Mutating a nanobody against an IraD/Gp25-like protein

Our target was an IraD/Gp25-like domain-containing protein from unclassified Candidatus Kentron: MNAMSTAPPTGYDLSPNDWQPALDKGGVVEGVDDIDQCVRTILLTPKGADPHRPAFGSEIHDYVDWPPDRATPHLVRETVRALRAWEPRISEVDVVISHTMGHVTATIRWVPKGDVAARDTDVRLSQ

The starting nanobody was this: QVQLQESGGGLVQAGGSLRLSCAASGNTAIINSMGWYRQAPGKEREFVAAITRRGTTDYADSVKGRFTISRDNAKNTVYLQMNSLKPEDTAVYYCASLGTSYWGQGTQVTVSS

Predicted starting complex, target first:
Amino acid sequence: MNAMSTAPPTGYDLSPNDWQPALDKGGVVEGVDDIDQCVRTILLTPKGADPHRPAFGSEIHDYVDWPPDRATPHLVRETVRALRAWEPRISEVDVVISHTMGHVTATIRWVPKGDVAARDTDVRLSQ
Amino acid sequence: QVQLQESGGGLVQAGGSLRLSCAASGNTAIINSMGWYRQAPGKEREFVAAITRRGTTDYADSVKGRFTISRDNAKNTVYLQMNSLKPEDTAVYYCASLGTSYWGQGTQVTVSS
Repeated sequence: MNAMSTAPPTGYDLSPNDWQPALDKGGVVEGVDDIDQCVRTILLTPKGADPHRPAFGSEIHDYVDWPPDRATPHLVRETVRALRAWEPRISEVDVVISHTMGHVTATIRWVPKGDVAARDTDVRLSQ
Repeated sequence: QVQLQESGGGLVQAGGSLRLSCAASGNTAIINSMGWYRQAPGKEREFVAAITRRGTTDYADSVKGRFTISRDNAKNTVYLQMNSLKPEDTAVYYCASLGTSYWGQGTQVTVSS
């Protein structure tokens, strides 16, 4: 993902994004949806897919087709590694991998820096 | 369609070595991770080793330190070097393209005491 942020919205117009009301209480809330999207982008982008940043992304795609008991440690390791390398706005990361009916899903629990409340991002790794 | 052809099986004395090869042909662009499974008579097929396109490996505990998986992506071929063979390694060894339904026909490995 290229630009993660843009100039602040002008005029405080209502939008589908709930972050506008929370701007009065601090910047963490307006950034949460952006962090969620960046987490998805980091994990779903194979390393090498962006020629300007060949190290960007993750290696999780190497393991999604492995048997579940062999895949899970690699998927957890690569998920954490990718997020630590590319999403610096989070302080804690916990990962649970789910294998159900041929689908692989990662549930990433993360905490924004400066906050104590955890957020969950569910990423479907296999289609 | 992908075809997988194993070779290198045979009879060997305990303590000996064998090297299995698995050549892939056909639509090899769909192949990512490759691996080896084995099945002894009366037992379930079990995982032996796997290797990603990037070269990362994983092994069943029963073969770690004795078996080495490798691949030559230019030849679409995966190898299993089996050292310090034991009678319990006796099985039919199958090459597999992980995540697909493609399997080889299997090659017999027999380890005698």

Both chains were numbered sequentially, without an antibody numbering scheme. The site combined helices and loops, with the target's Trp66 in a loop at its centre. Against that ring the nanobody placed Ser33 from CDR1, Ala50, Thr52 and Asp58 from CDR2, and Leu98 from CDR3. Around it, the target offered acidic Glu59 and Asp62 to the binder's Arg54, and basic Arg70 to the binder's Asp58, Tyr59 and framework Phe47. Every structure and binding outcome here came from computation, and none was measured.

(1) We began in CDR3, with Gly99Ser and Thr100Asn. Gly99 grazed the target's Asp65, while Thr100 had no lasting partner. The predicted effect was neutral, and the starting nanobody remained the working design. Ser99 settled against Asp65 and Asn100 stayed unengaged, so the pair added some contact without evident benefit.

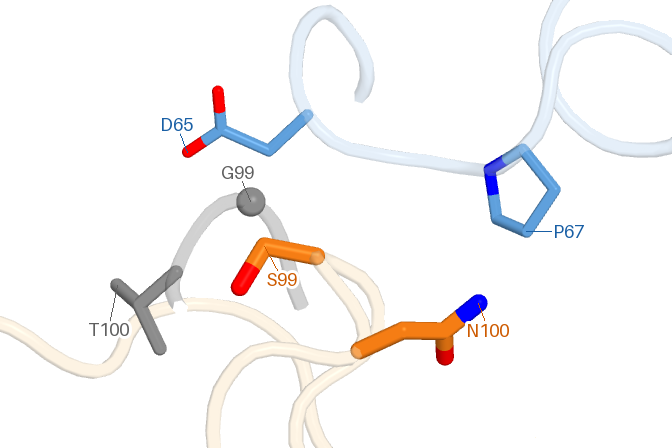
Gly99Ser and Thr100Asn near target Asp65 and Pro67, with old side chains gray, new ones orange and target residues blue. Throughout, dashed lines are the polar contacts of just the one model drawn; the text follows the consensus of the predictions, so the two can differ.

(2) Asn32His changed a CDR1 residue that only brushed the target's His61 and Asp62. This mutant performed about like the working design in silico and was not kept. The histidine found no steady partner, which suggested that those glancing contacts had contributed little.

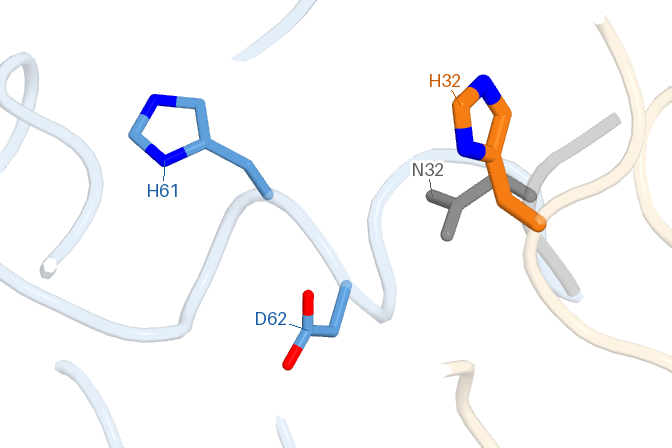
Asn32His beside target His61 and Asp62.

(3) Next came Arg54Tyr, in CDR2. The arginine formed a salt bridge with the target's Asp62, lay against its Glu59 and hydrogen-bonded to its Lys47 backbone. The mutant was predicted to bind far worse and was dropped. No reliable binding arrangement emerged. Presumably a rigid, neutral ring could not replace a long, positive side chain at this acidic patch.

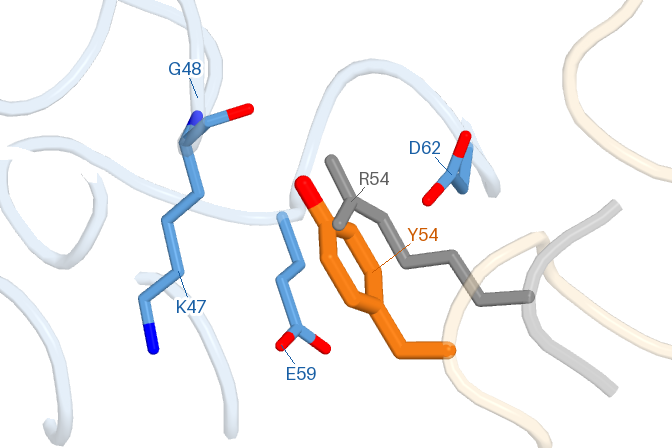
Arg54Tyr with target Lys47, Gly48, Glu59 and Asp62.

(4) This mutant paired Ser33Arg in CDR1 with Thr57Val in CDR2. Ser33 rested on the target's Trp66 and hydrogen-bonded to both that residue and the Asp62 backbone; Thr57 just reached the target's His74. The pair underperformed badly in silico and was discarded. The nanobody could not be placed with confidence. Arginine may have crowded the serine's space, although the valine could have shared the blame.

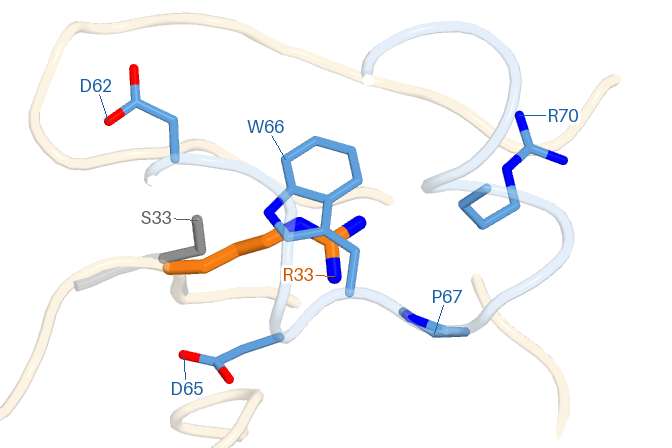
Ser33Arg laid onto the working design's pose, with target Asp62, Asp65, Trp66, Pro67 and Arg70.

(5) With Thr52Asp we came to a CDR2 residue nestled against the target's Asp62, Tyr63 and Trp66. The predicted effect was strongly negative, so threonine stayed. There was no trustworthy complex to inspect, but a carboxylate here would probably have been repelled by Asp62 and costly to bury against aromatic rings.

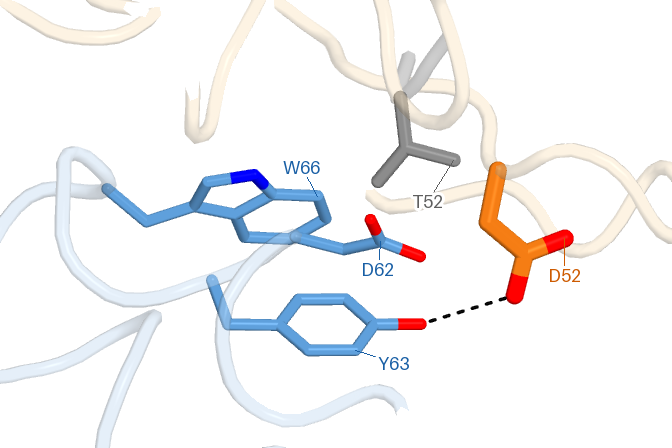
Thr52Asp among target Asp62, Tyr63 and Trp66.

(6) Arg54Met and Leu98Phe were tried together, replacing the CDR2 partner of the target's Lys47, Glu59 and Asp62 and a CDR3 contact with its Trp66. The modelled interface deteriorated, and neither was retained. Phe98 touched Trp66 and the neighbouring Pro67, whereas Met54 held on to nothing. Losing the arginine's polar bonds was the likelier cause, though the two mutations were not separated.

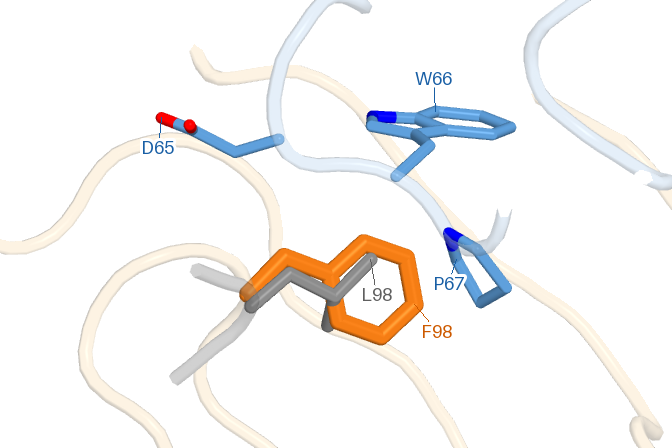
Leu98Phe near target Asp65, Trp66 and Pro67.

(7) Then came Ser33Ile with Tyr59Asp. The serine hydrogen-bonded to the target's Asp62 and Trp66, and Tyr59, in CDR2, used its backbone to bond to the target's Arg70. These mutations were expected to reduce affinity sharply and were set aside. The prediction gave no dependable pose. Isoleucine's extra bulk and missing hydroxyl offered one explanation, but the aspartate could not be ruled out.

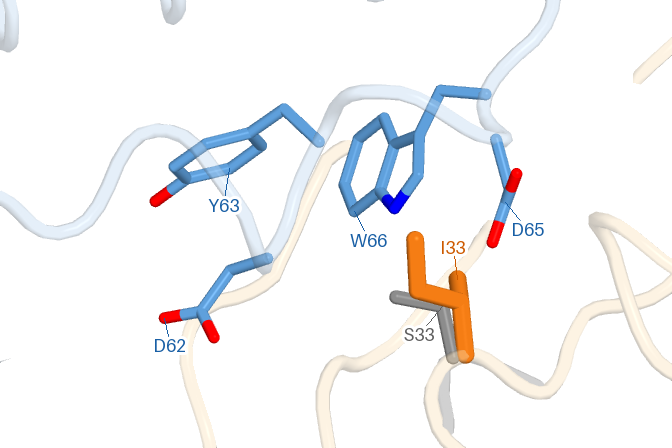
Ser33Ile superimposed on the working design's pose, with target Asp62, Tyr63, Asp65 and Trp66.

(8) Ala50Val and Tyr59Lys both fell in CDR2, where Ala50 touched the target's Trp66 and the Tyr59 backbone bonded to its Arg70. The mutant underperformed in silico and went no further. Both contacts survived, and the binder's Phe47 and Leu98 newly reached the target's Pro67 and Asp65, respectively. However, the binder's Ser33 stopped resting on Trp66, perhaps because the larger valine shifted the fit; the lysine's share was unknown.

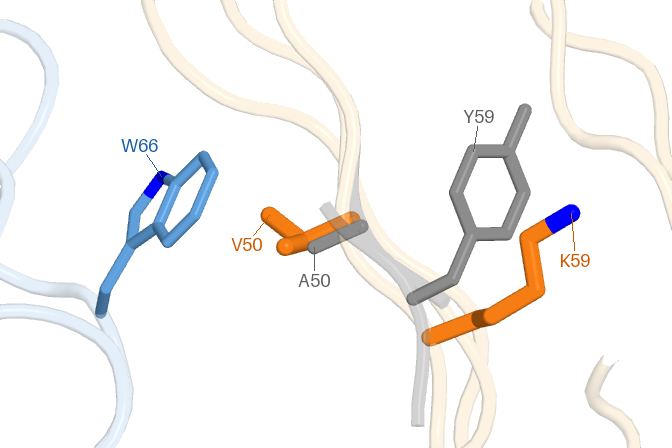
Ala50Val and Tyr59Lys with target Trp66.

(9) Ala50Trp, on its own, put a large ring where a methyl group had met the target's Trp66. It was predicted to bind worse, and alanine remained. Trp50 lay against the target's Trp66 and Pro67, while the binder's Asn32 and Ser33 gained hydrogen bonds to target Asp65. But Ser33 lost all its original contacts with Asp62 and Trp66. As with valine, bulk at position 50 seemed to dislodge the serine.

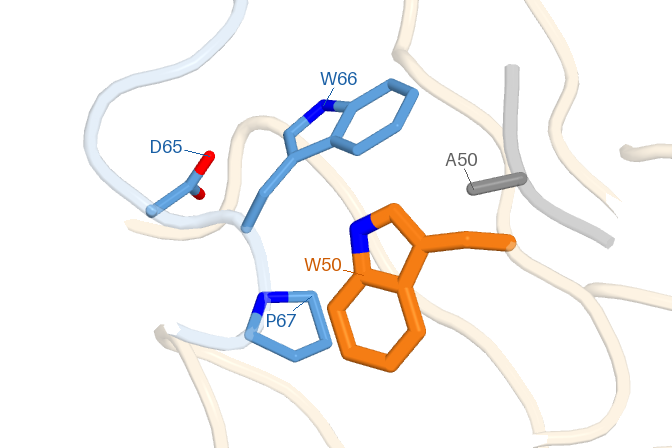
Ala50Trp beside target Asp65, Trp66 and Pro67.

(10) Thr57Ile altered the CDR2 residue that skimmed the target's His74. The predicted effect was negative, leaving the working design unchanged. Ile57 made no persistent contact, and the binder's Thr56 gained a hydrogen bond to the target's Tyr63. These contacts did not explain the decline.

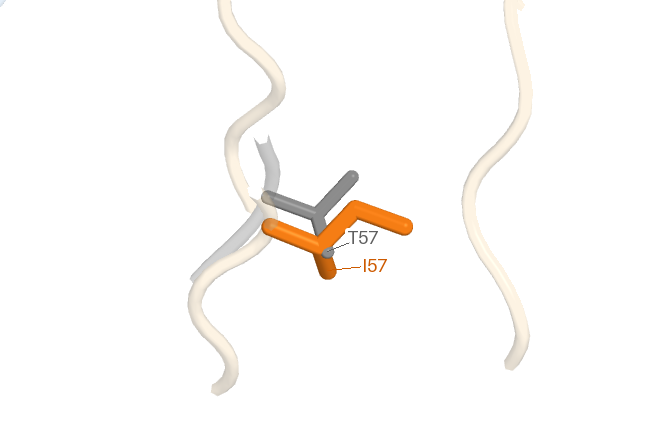
Thr57Ile, with no target residue near enough to draw.

(11) Arg54Ser put a short, polar side chain where arginine had engaged the target's Lys47, Glu59 and Asp62. This was expected to reduce affinity and was not adopted. Serine only grazed the two acids, apparently lacking both the reach and the charge to hold them.

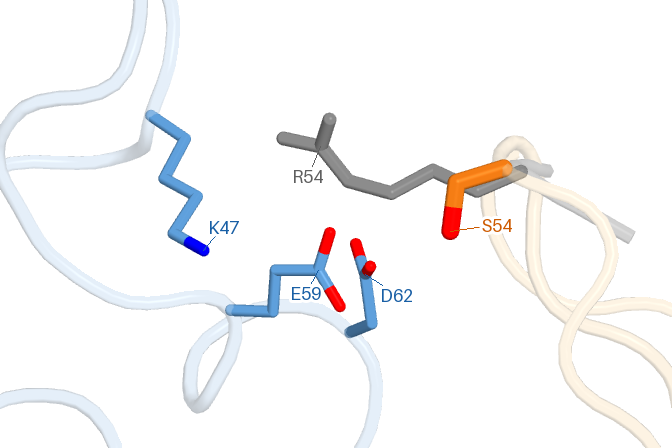
Arg54Ser with target Lys47, Glu59 and Asp62.

(12) Ser33His changed just the CDR1 serine that bonded to the target's Trp66 and Asp62 backbone. The modelled interface deteriorated severely, so serine stayed. As with the arginine and isoleucine mutants at this position, no convincing complex formed. The simplest reading was that this spot had room for a small hydroxyl-bearing side chain and little more.

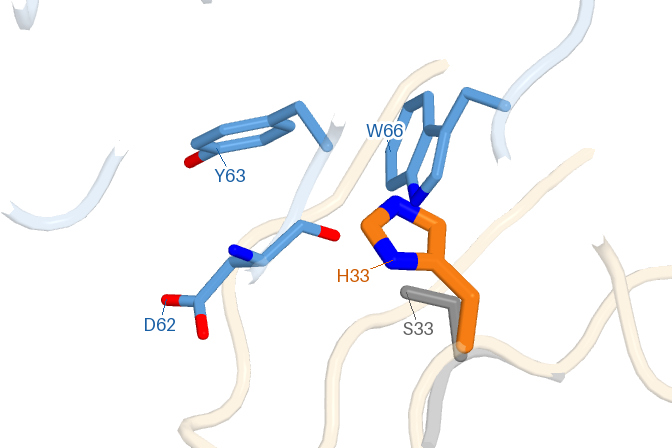
Ser33His overlaid on the working design's pose, with target Asp62, Tyr63 and Trp66.

(13) Arg54Ile offered a branched hydrocarbon in place of arginine's contacts with the target's Lys47, Glu59 and Asp62. Predicted binding was much worse, and the mutation was rejected. The nanobody's placement was uncertain. Every replacement here had removed the positive charge; isoleucine and tyrosine may also have been harder to accommodate than small serine or flexible methionine.

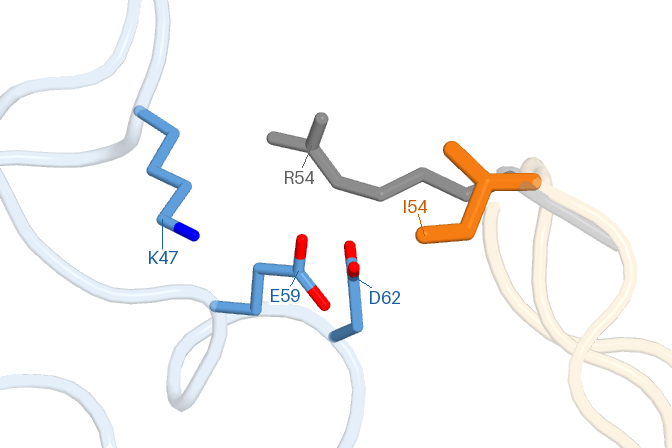
Arg54Ile with target Lys47, Glu59 and Asp62.

(14) Thr56Arg lengthened a CDR2 side chain that had lightly touched the target's Tyr63. This mutant outperformed the working design in silico and took its place. Arg56 leaned on Tyr63 and formed a salt bridge with the target's Glu59. It also approached the target's Arg81, a like charge, but the added attraction to the acidic patch apparently outweighed that repulsion.

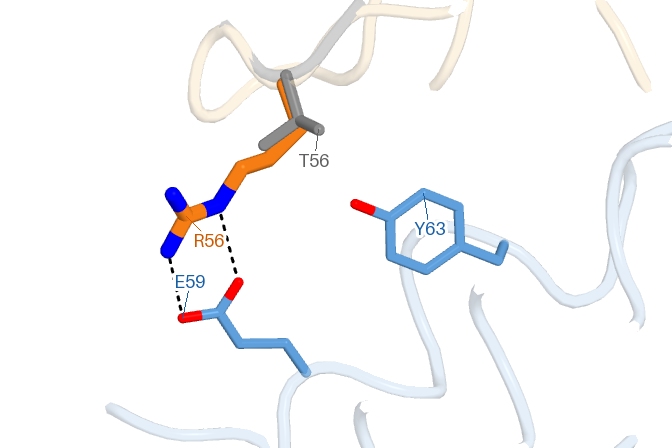
Thr56Arg beside target Glu59 and Tyr63.

(15) On that background came Leu98Met and Gly99Ser in CDR3, where leucine met the target's Trp66 and glycine brushed its Asp65. The modelled interface improved, and both joined the working design. Met98 kept the Trp66 contact and Ser99 sat against Asp65. Elsewhere, the binder's Asn32 gained a hydrogen bond to target Asp62, while its Thr52 lost touch with Trp66. Flexible methionine may have eased the fit, since Gly99Ser had brought no gain alongside Thr100Asn, but neither mutation was tested alone.

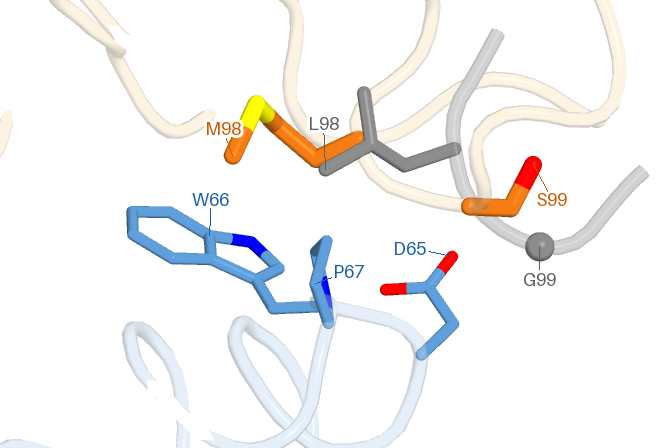
Leu98Met and Gly99Ser near target Asp65, Trp66 and Pro67.

(16) Asp58Glu extended a CDR2 acid by one methylene. In the working design, Asp58 formed a salt bridge with the target's Arg70, touched its Trp66 and His74, and hydrogen-bonded to that histidine. The mutant was predicted to bind worse and was not kept. Glu58 preserved those contacts, yet the binder's Tyr59 lost its backbone bond to Arg70, and its Arg54 traded the bond to target Lys47 for a salt bridge with Glu59. The extra length probably nudged CDR2 out of position.

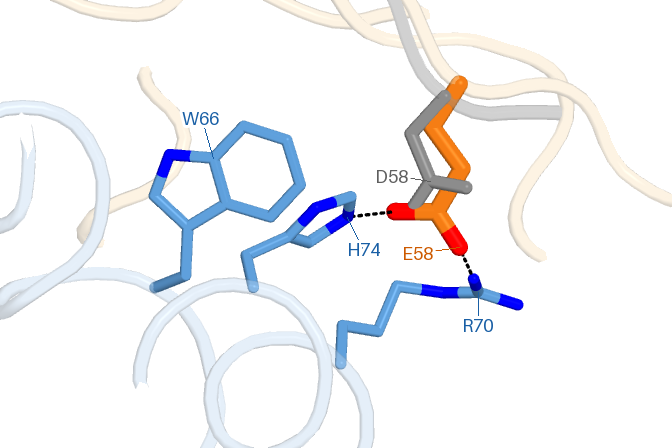
Asp58Glu among target Trp66, Arg70 and His74.

The best design overall therefore carried Thr56Arg, Leu98Met and Gly99Ser. It had a confidently modelled interface and was predicted to bind far better than the starting nanobody.

Its sequence was this: QVQLQESGGGLVQAGGSLRLSCAASGNTAIINSMGWYRQAPGKEREFVAAITRRGRTDYADSVKGRFTISRDNAKNTVYLQMNSLKPEDTAVYYCASMSTSYWGQGTQVTVSS

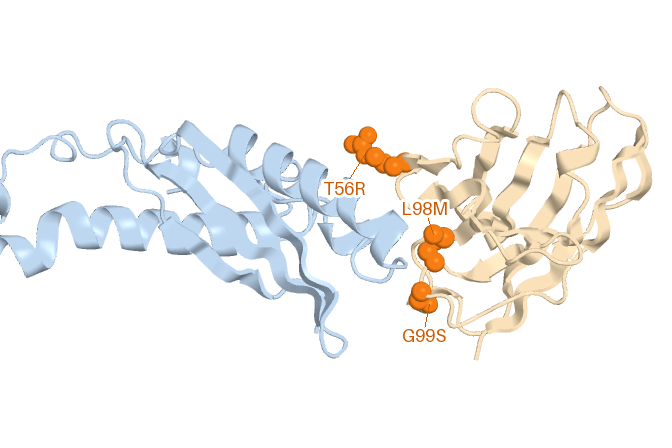
The whole final complex, with the target pale blue, the binder pale orange and side chains that differ from the start as orange spheres.

So what did this target want from a binder? Around its Trp66, the predictions favored a close fit: a small hydrogen-bonding serine at binder position 33, alanine at 50, and a flexible hydrophobic methionine at 98, paired with Ser99 against target Asp65. At the target's Glu59 and Asp62, they favored long, positive side chains, the binder's Arg54 and Arg56, with neutral Thr52 and Asn32 alongside. At the target's Arg70 and His74, they favored the binder's short Asp58, with its Phe47 and Tyr59 backbone also holding Arg70. The changes to avoid in the binder, by these predictions, were added bulk at 33 or 50, negative charge at 52, loss of arginine at 54, isoleucine at 57 and a longer acid at 58.